Client: The target is the YlxR domain-containing protein from Desulfacinum: MGRTHHIPHRTCLVCRSRQPKATLLRLALDERGRVVPDPRQVHPGRGAYVCRDCLGGLAFDRRIQRAFRGRATSLSPLLQRWIGDRDETPPDGGFQEDTQP

The starting antibody Fv, numbered sequentially along each chain, is: VH: QVQLVQSGAEVKKPGSSVKVSCKASGGSFSLKTTSWVRQAPGQGLEWMGGILAKAGITNYAQKFQGRVTITADESTSTAYMELSSLRSEDTAVYYCARMEYSVSPETGLFSAFLAIWGQGTTVTVSS VL: QSALTQPASVSASPGQSITISCTGTSSNIGRYDSVSWYQQHPGKAPKLLIFDVSKRPSGVSHRFSGSKSGNTASLTISGLQAEDEADYYCSSLVRIDRLVFGTGTKVTVL

Co-folded model of the target and the binder:
Amino acid sequence: MGRTHHIPHRTCLVCRSRQPKATLLRLALDERGRVVPDPRQVHPGRGAYVCRDCLGGLAFDRRIQRAFRGRATSLSPLLQRWIGDRDETPPDGGFQEDTQP
Amino acid sequence: QVQLVQSGAEVKKPGSSVKVSCKASGGSFSLKTTSWVRQAPGQGLEWMGGILAKAGITNYAQKFQGRVTITADESTSTAYMELSSLRSEDTAVYYCARMEYSVSPETGLFSAFLAIWGQGTTVTVSS
Amino acid sequence: QSALTQPASVSASPGQSITISCTGTSSNIGRYDSVSWYQQHPGKAPKLLIFDVSKRPSGVSHRFSGSKSGNTASLTISGLQAEDEADYYCSSLVRIDRLVFGTGTKVTVL
């Protein structure tokens, strides 16, 4: 029987499900402490993980700060472009458009 | 292979509600986003919203905000779309579809697409 | 909210090539590499034809190719065949969890 069937798992910081690492998007910090996407999972240092489906629920908040031991300073511009911004929100103001995870 | 099987055709009166089901087989229902898309007769495709069952995350197109409710039952791998206060212009075929996400290897930019579609559910709203 | 703009119809003879445009904005096609194309025959559900701008799912003919430049994506169908007569829709992300479709293009094989 083969002995190489260990598949590393990580927890999504949004939905908290435990999934094979290869199925998750890795987040890492650049030199300035900005959270960057690391889709090849090759960036040095500490990583945090999120389902691709959950990326819309990501924000610069306590989950991110906890994952990076307080070293994260912001979401990188690339990651913000993936998530989108409030400028796409309808202009009618008081409408409760969720930022949607 | 993943398949999405939808509930049968519905005929409804104006002012009522309809609830369409979408049962997934052969896949990881709870960890994937199910989207709903409609198509009025002779018209194009219109995205309505979606749900990621595991996280309980929903998103709705603004046009349907307040009238659409999308839910999921993880134990039966079934998503539901309920549209209330029906009008004649809600006559359409309603599709569920499995959304997939990827990252472009050339640009590193994020992508999503509707990989697998249900067969459609015709909803007719008439008086 | 805003649909992506496609020509209403395109026609050509068998064996010819056609190109269908899909024009969006810097908030959708220009923001993401998320262009996908769907083929829909009458009475049938849409079928994924192209994803990630230019990739084909398994089982889709190499006669279909996709590209984009700036805010405009293109689907090219080479060697047009009778069964290619269908409606074609583009789509893009506008947010990570929200899609928009194009207005649709009817392809007629003469």

Consultant: Every structure and binding effect here is a computed prediction rather than a measurement.

Client: Writing H: for heavy chain, L: for light chain and no prefix for the target, is L:R98H likely to strengthen binding? The arginine, in CDR-L3, has no stable target contact.

Consultant: No, it probably weakens it. The complex can't be placed with confidence, and the contacts don't explain why. The starting design remains the template for further mutations.

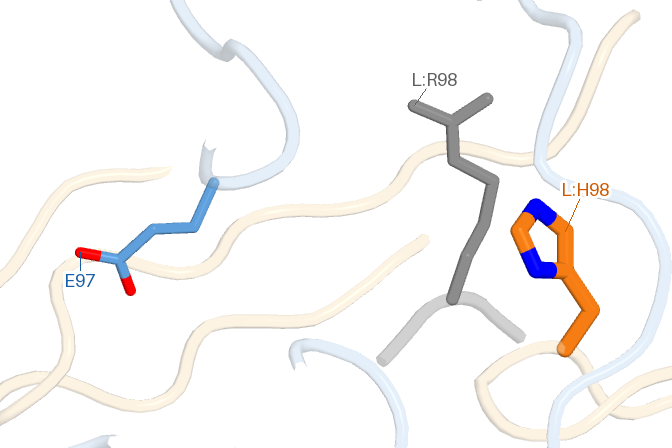
L:R98H near target E97, with the old side chain gray, the new one orange and target residues blue. Throughout, dashed lines are the polar contacts of just the one model drawn; the text goes by what most predictions agree on, which may be fewer bonds.

Client: H:F110, in CDR-H3, rests against R52, L55 and W82. How's predicted binding affected by H:F110E?

Consultant: Negatively, so the template stays. No reliable pose emerges, but a carboxylate probably sits poorly beside the nonpolar L55 and W82, even with R52 nearby.

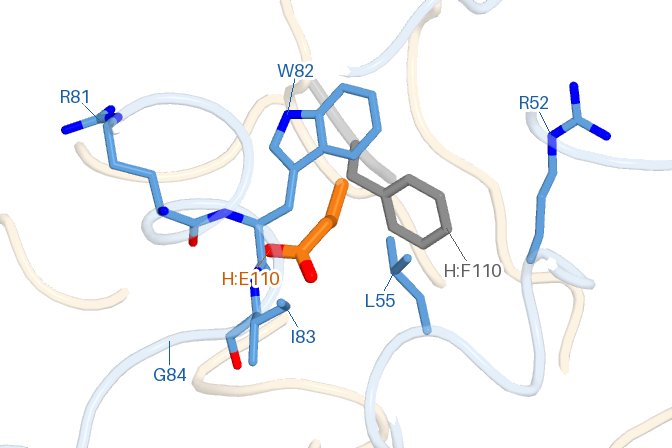
H:F110E overlaid on the template's pose, with R52, L55, R81, W82, I83 and G84.

Client: H:F110I replaces that same phenylalanine. Pick the right word for its predicted binding: stronger or weaker?

Consultant: Much stronger, and this becomes the template. Isoleucine keeps L55 and W82 and lets go of R52. The patch seems to suit a compact, branched hydrophobe better than a broad ring.

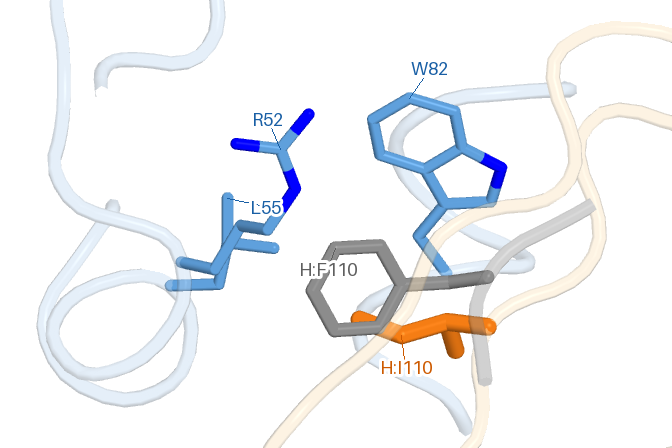
H:F110I with R52, L55 and W82.

Client: Also in CDR-H3, H:Y101 lies against R52 and D53, and H:P105 against R40. Are H:Y101N and H:P105W together likely to strengthen binding?

Consultant: No, they probably weaken it greatly, and neither is kept. There is no trustworthy pose to inspect. Losing the tyrosine's surface could hurt, as could the tryptophan's bulk, but this design can't separate them.

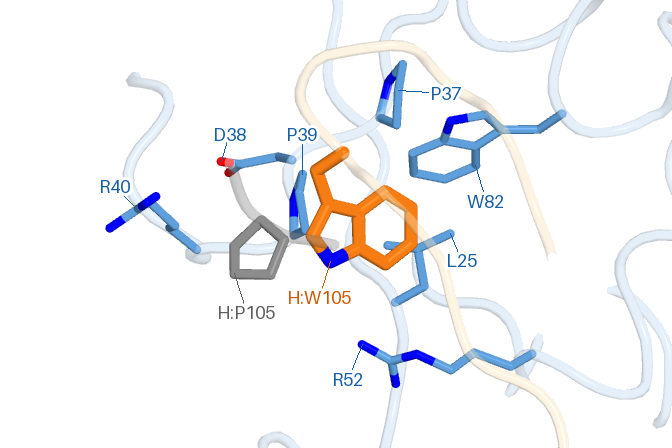
H:P105W overlaid on the template's pose, with target residues including P39, R40 and W82.

Client: How's predicted binding affected by H:P105E with L:I96Y? The proline touches R40, and the CDR-L3 isoleucine touches L55, W82 and I83.

Consultant: Negatively, so both are dropped. Glutamate still lies against R40, without a salt bridge. Tyrosine hydrogen-bonds to the backbone of D53 and G56 and contacts L55, G56 and I83, but loses W82. The new bonds may not repay that lost packing, though either mutation could be responsible.

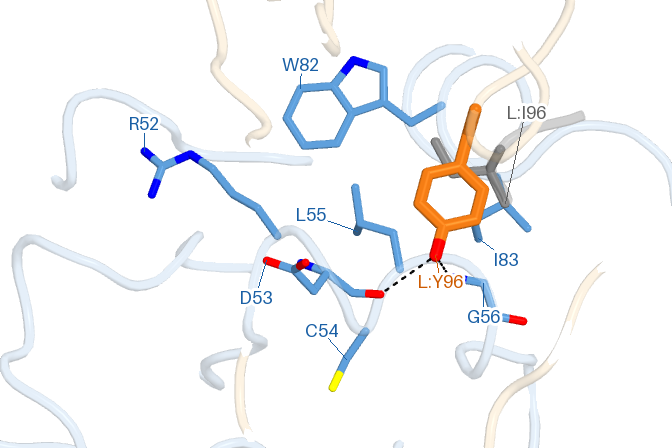
L:I96Y with target residues including D53, L55, G56, W82 and I83.

Client: H:G108, in CDR-H3, hydrogen-bonds to W82 through its backbone. Is the H:G108S design predicted to bind more strongly or more weakly?

Consultant: Neither; about equal, and glycine stays. Serine only grazes P37, P39, L78 and W82, and the hydrogen bond is no longer seen. It is probably too small and polar to gain much from these nonpolar neighbors.

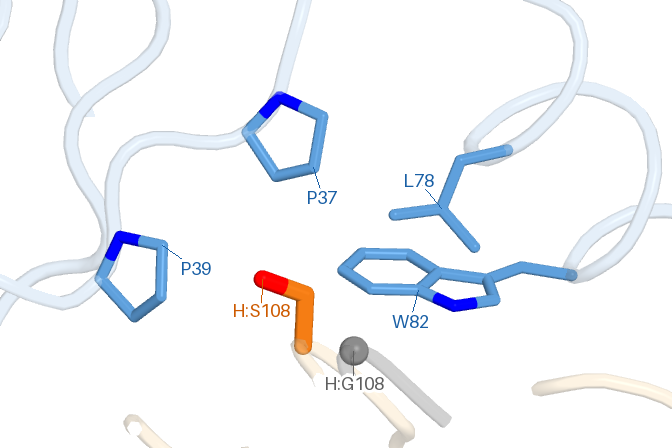
H:G108S with P37, P39, L78 and W82.

Client: In CDR-H2, H:L52 sits against D53 and C54. Is H:L52N likely to strengthen binding?

Consultant: Yes, likely, and it joins the template. Asparagine hydrogen-bonds to both the side chain and the backbone of D53. An amide plausibly suits this acidic helix residue because it satisfies polar groups that leucine can only cover.

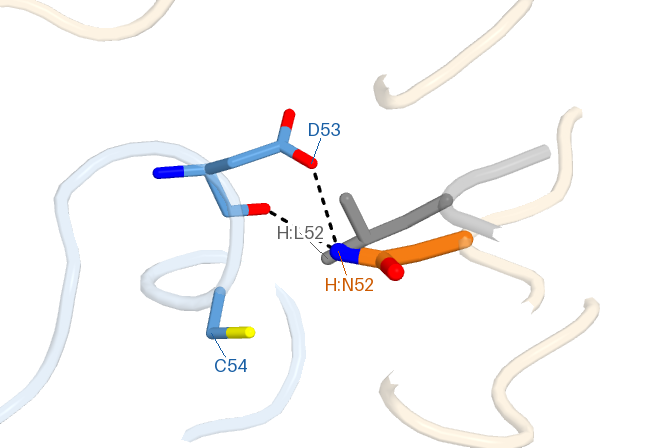
H:L52N with D53 and C54.

Client: L:I96 now contacts L55, G56, W82 and I83, with backbone-to-backbone hydrogen bonds to the last two. How's predicted binding affected by L:I96V?

Consultant: Very negatively, so isoleucine stays. Valine holds G56 and W82 but loses L55 and I83, while H:Y101 and L:D97 both lose G56. In this template, one carbon fewer seems to loosen the fit between two target helices, affecting the neighbors too.

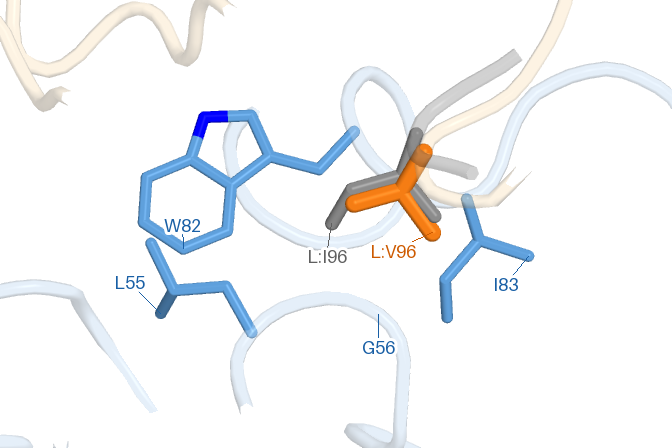
L:I96V with L55, G56, W82 and I83.

Client: H:T58, in CDR-H2, makes no lasting target contact. Pick the word for predicted binding with H:T58K: stronger or weaker?

Consultant: Neither; about equal. Lysine finds no steady partner either, so its charge presumably has little to act on. The template is unchanged.

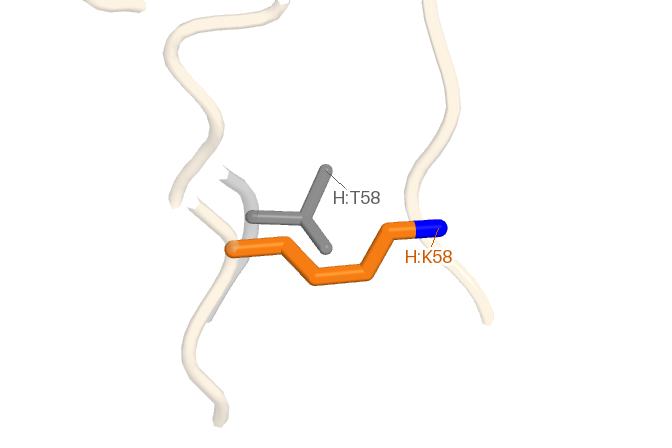
H:T58K, with no target residue close enough to draw.

Client: Is H:T58K likely to strengthen binding when paired with H:G108M, which replaces the glycine bonded to W82?

Consultant: Yes, the pair likely does, and both enter the template. Methionine keeps the backbone bond to W82 and settles against P37, P39 and L78. H:V103 also picks up P39, and L:I96 picks up L58.

The lysine still has no partner and is neutral alone, so methionine is the likelier contributor, though it is never tried separately. Its long, flexible, nonpolar side chain seems to fill a space that serine only brushes.

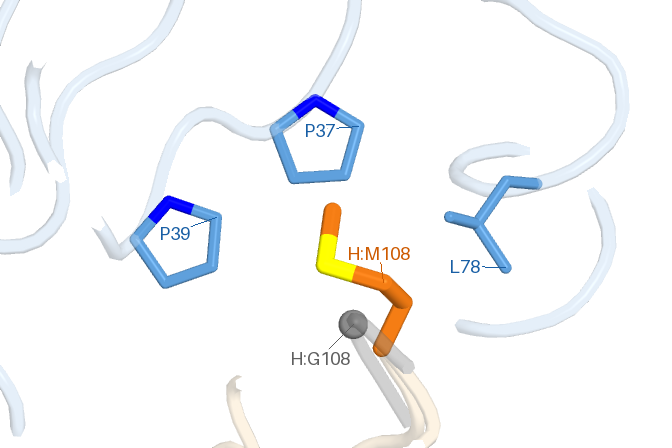
H:G108M with P37, P39 and L78.

Client: Next door, H:L109 leans on R81. How's predicted binding affected by H:L109Q?

Consultant: It isn't, really, and leucine stays. Glutamine just skims W82, and the pose shifts. H:A55 gains C54, and H:I57 gains C54 and G56, while H:K32, H:T33 and H:N52 each lose a contact with D53. The gains and losses may cancel.

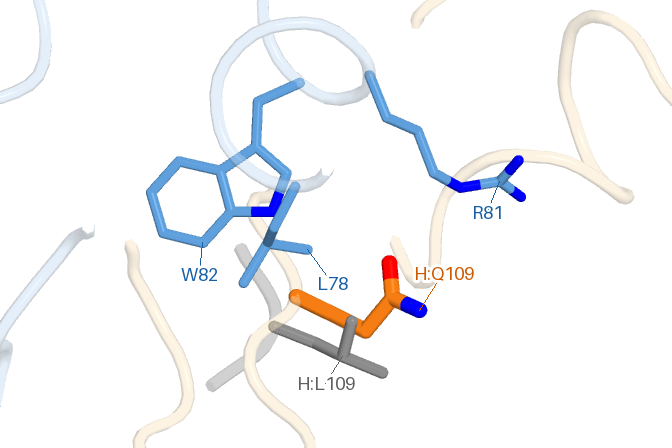
H:L109Q with L78, R81 and W82.

Client: Now combine H:L109Q with L:I96V, changing the leucine on R81 and the isoleucine on L55, G56, L58, W82 and I83. Is predicted binding stronger or weaker?

Consultant: Neither; about equal, so the template stands. Glutamine again skims W82, and valine retains only L55 and I83, including the backbone bond to I83. The pose moves: H:K54 forms a salt bridge with D53, H:Y101 meets D53 and H:V103 meets R52, while H:K32 and H:T33 lose contacts with D53.

Valine's earlier penalty evidently depends on context. The altered pose or the newer template may absorb it.

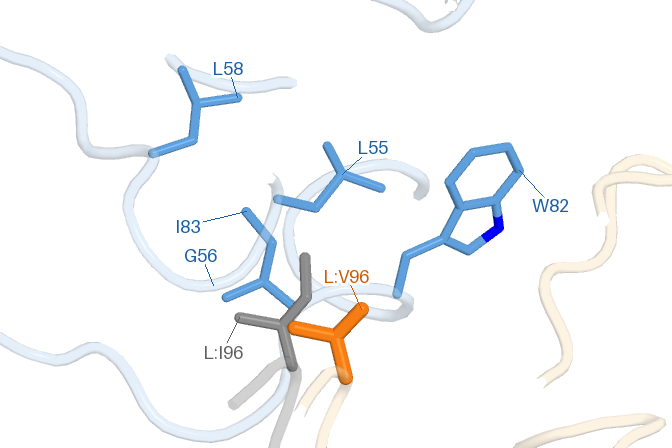
L:I96V with L55, G56, L58, W82 and I83.

Client: H:K54, in CDR-H2, lies against C15. Is H:K54V likely to strengthen binding?

Consultant: No, it probably weakens it, so lysine stays. Valine still touches C15, but H:T33 and H:N52 lose hydrogen bonds to D53. The cost looks indirect: lysine may help hold these loops in position around the aspartate.

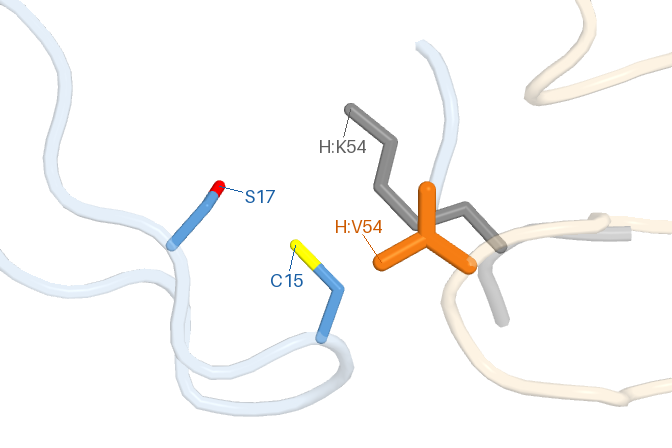
H:K54V with C15 and S17.

Client: How's predicted binding affected by H:P105L with L:S27I? The proline rests on R40, and the CDR-L1 serine has no regular target contact.

Consultant: It isn't, really, and neither carries forward. Leucine contacts P39 and R40 and adds a backbone hydrogen bond to R40, while isoleucine lightly brushes D85 and E88. The pose shifts, H:M108 loses P37, and L:R98 loses the salt bridge to D87 that it makes in this template. It looks like an even trade.

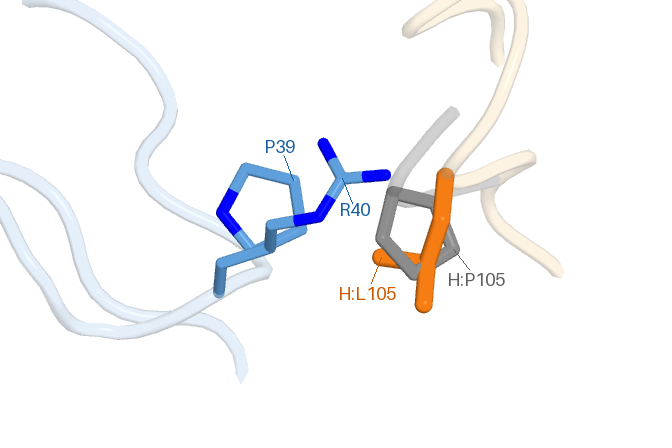
H:P105L with P39 and R40.

Client: H:I57, in CDR-H2, only just reaches V14 and G57. Pick the word for predicted binding with H:I57L: stronger or weaker?

Consultant: Neither; about equal, and isoleucine stays. Leucine settles against G57, and the L:R98 salt bridge to D87 disappears. Swapping similar hydrophobes at the edge of the interface probably matters little.

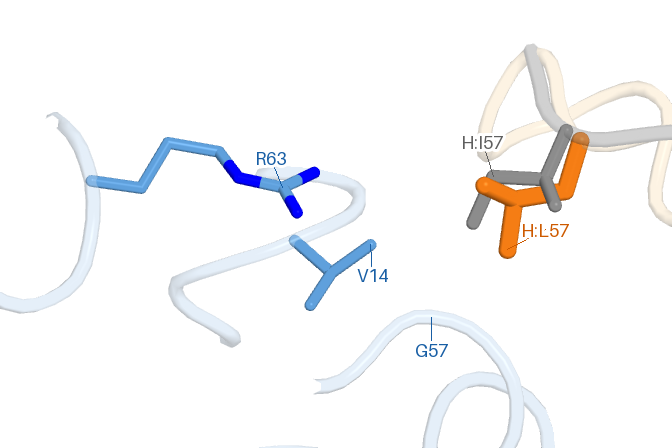
H:I57L with V14, G57 and R63.

Client: Which design comes out best overall?

Consultant: The one carrying H:L52N, H:T58K, H:G108M and H:F110I. Its predicted binding is far better than at the start, and its interface is modelled with confidence.

Its sequence is: VH: QVQLVQSGAEVKKPGSSVKVSCKASGGSFSLKTTSWVRQAPGQGLEWMGGINAKAGIKNYAQKFQGRVTITADESTSTAYMELSSLRSEDTAVYYCARMEYSVSPETMLISAFLAIWGQGTTVTVSS VL: QSALTQPASVSASPGQSITISCTGTSSNIGRYDSVSWYQQHPGKAPKLLIFDVSKRPSGVSHRFSGSKSGNTASLTISGLQAEDEADYYCSSLVRIDRLVFGTGTKVTVL

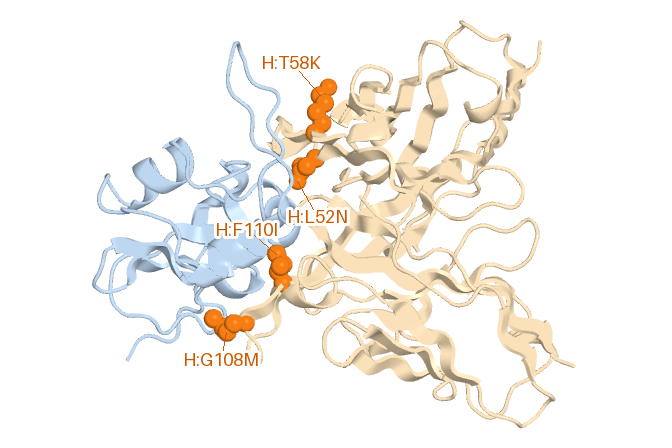
The whole final complex, with the target pale blue, the binder pale orange and side chains that differ from the start as orange spheres.

Client: What does this target want from a binder?

Consultant: The predictions favor nonpolar side chains of the right shape around L55, W82 and I83. That means a compact isoleucine at H:110 and an isoleucine at L:96 to span the two helices. They also favor a long hydrophobe such as methionine at H:108, reaching P37, P39 and L78.

At D53 they favor hydrogen-bonding partners, H:N52 and H:T33, with H:K54 retained nearby. The modelled interface also includes H:Y101 on L55 and G56, hydrogen bonds from CDR-L1 to R81 and W82, and salt bridges from L:R95 and L:R98 to D87. Substitutions tried alone at H:57, H:58 and H:109 make little difference.

The predictions argue against glutamate at H:110, valine at H:54 and histidine at L:98, and against the pairs H:Y101N with H:P105W and H:P105E with L:I96Y. Shortening L:I96 is risky, with a large predicted loss in one setting and none in another.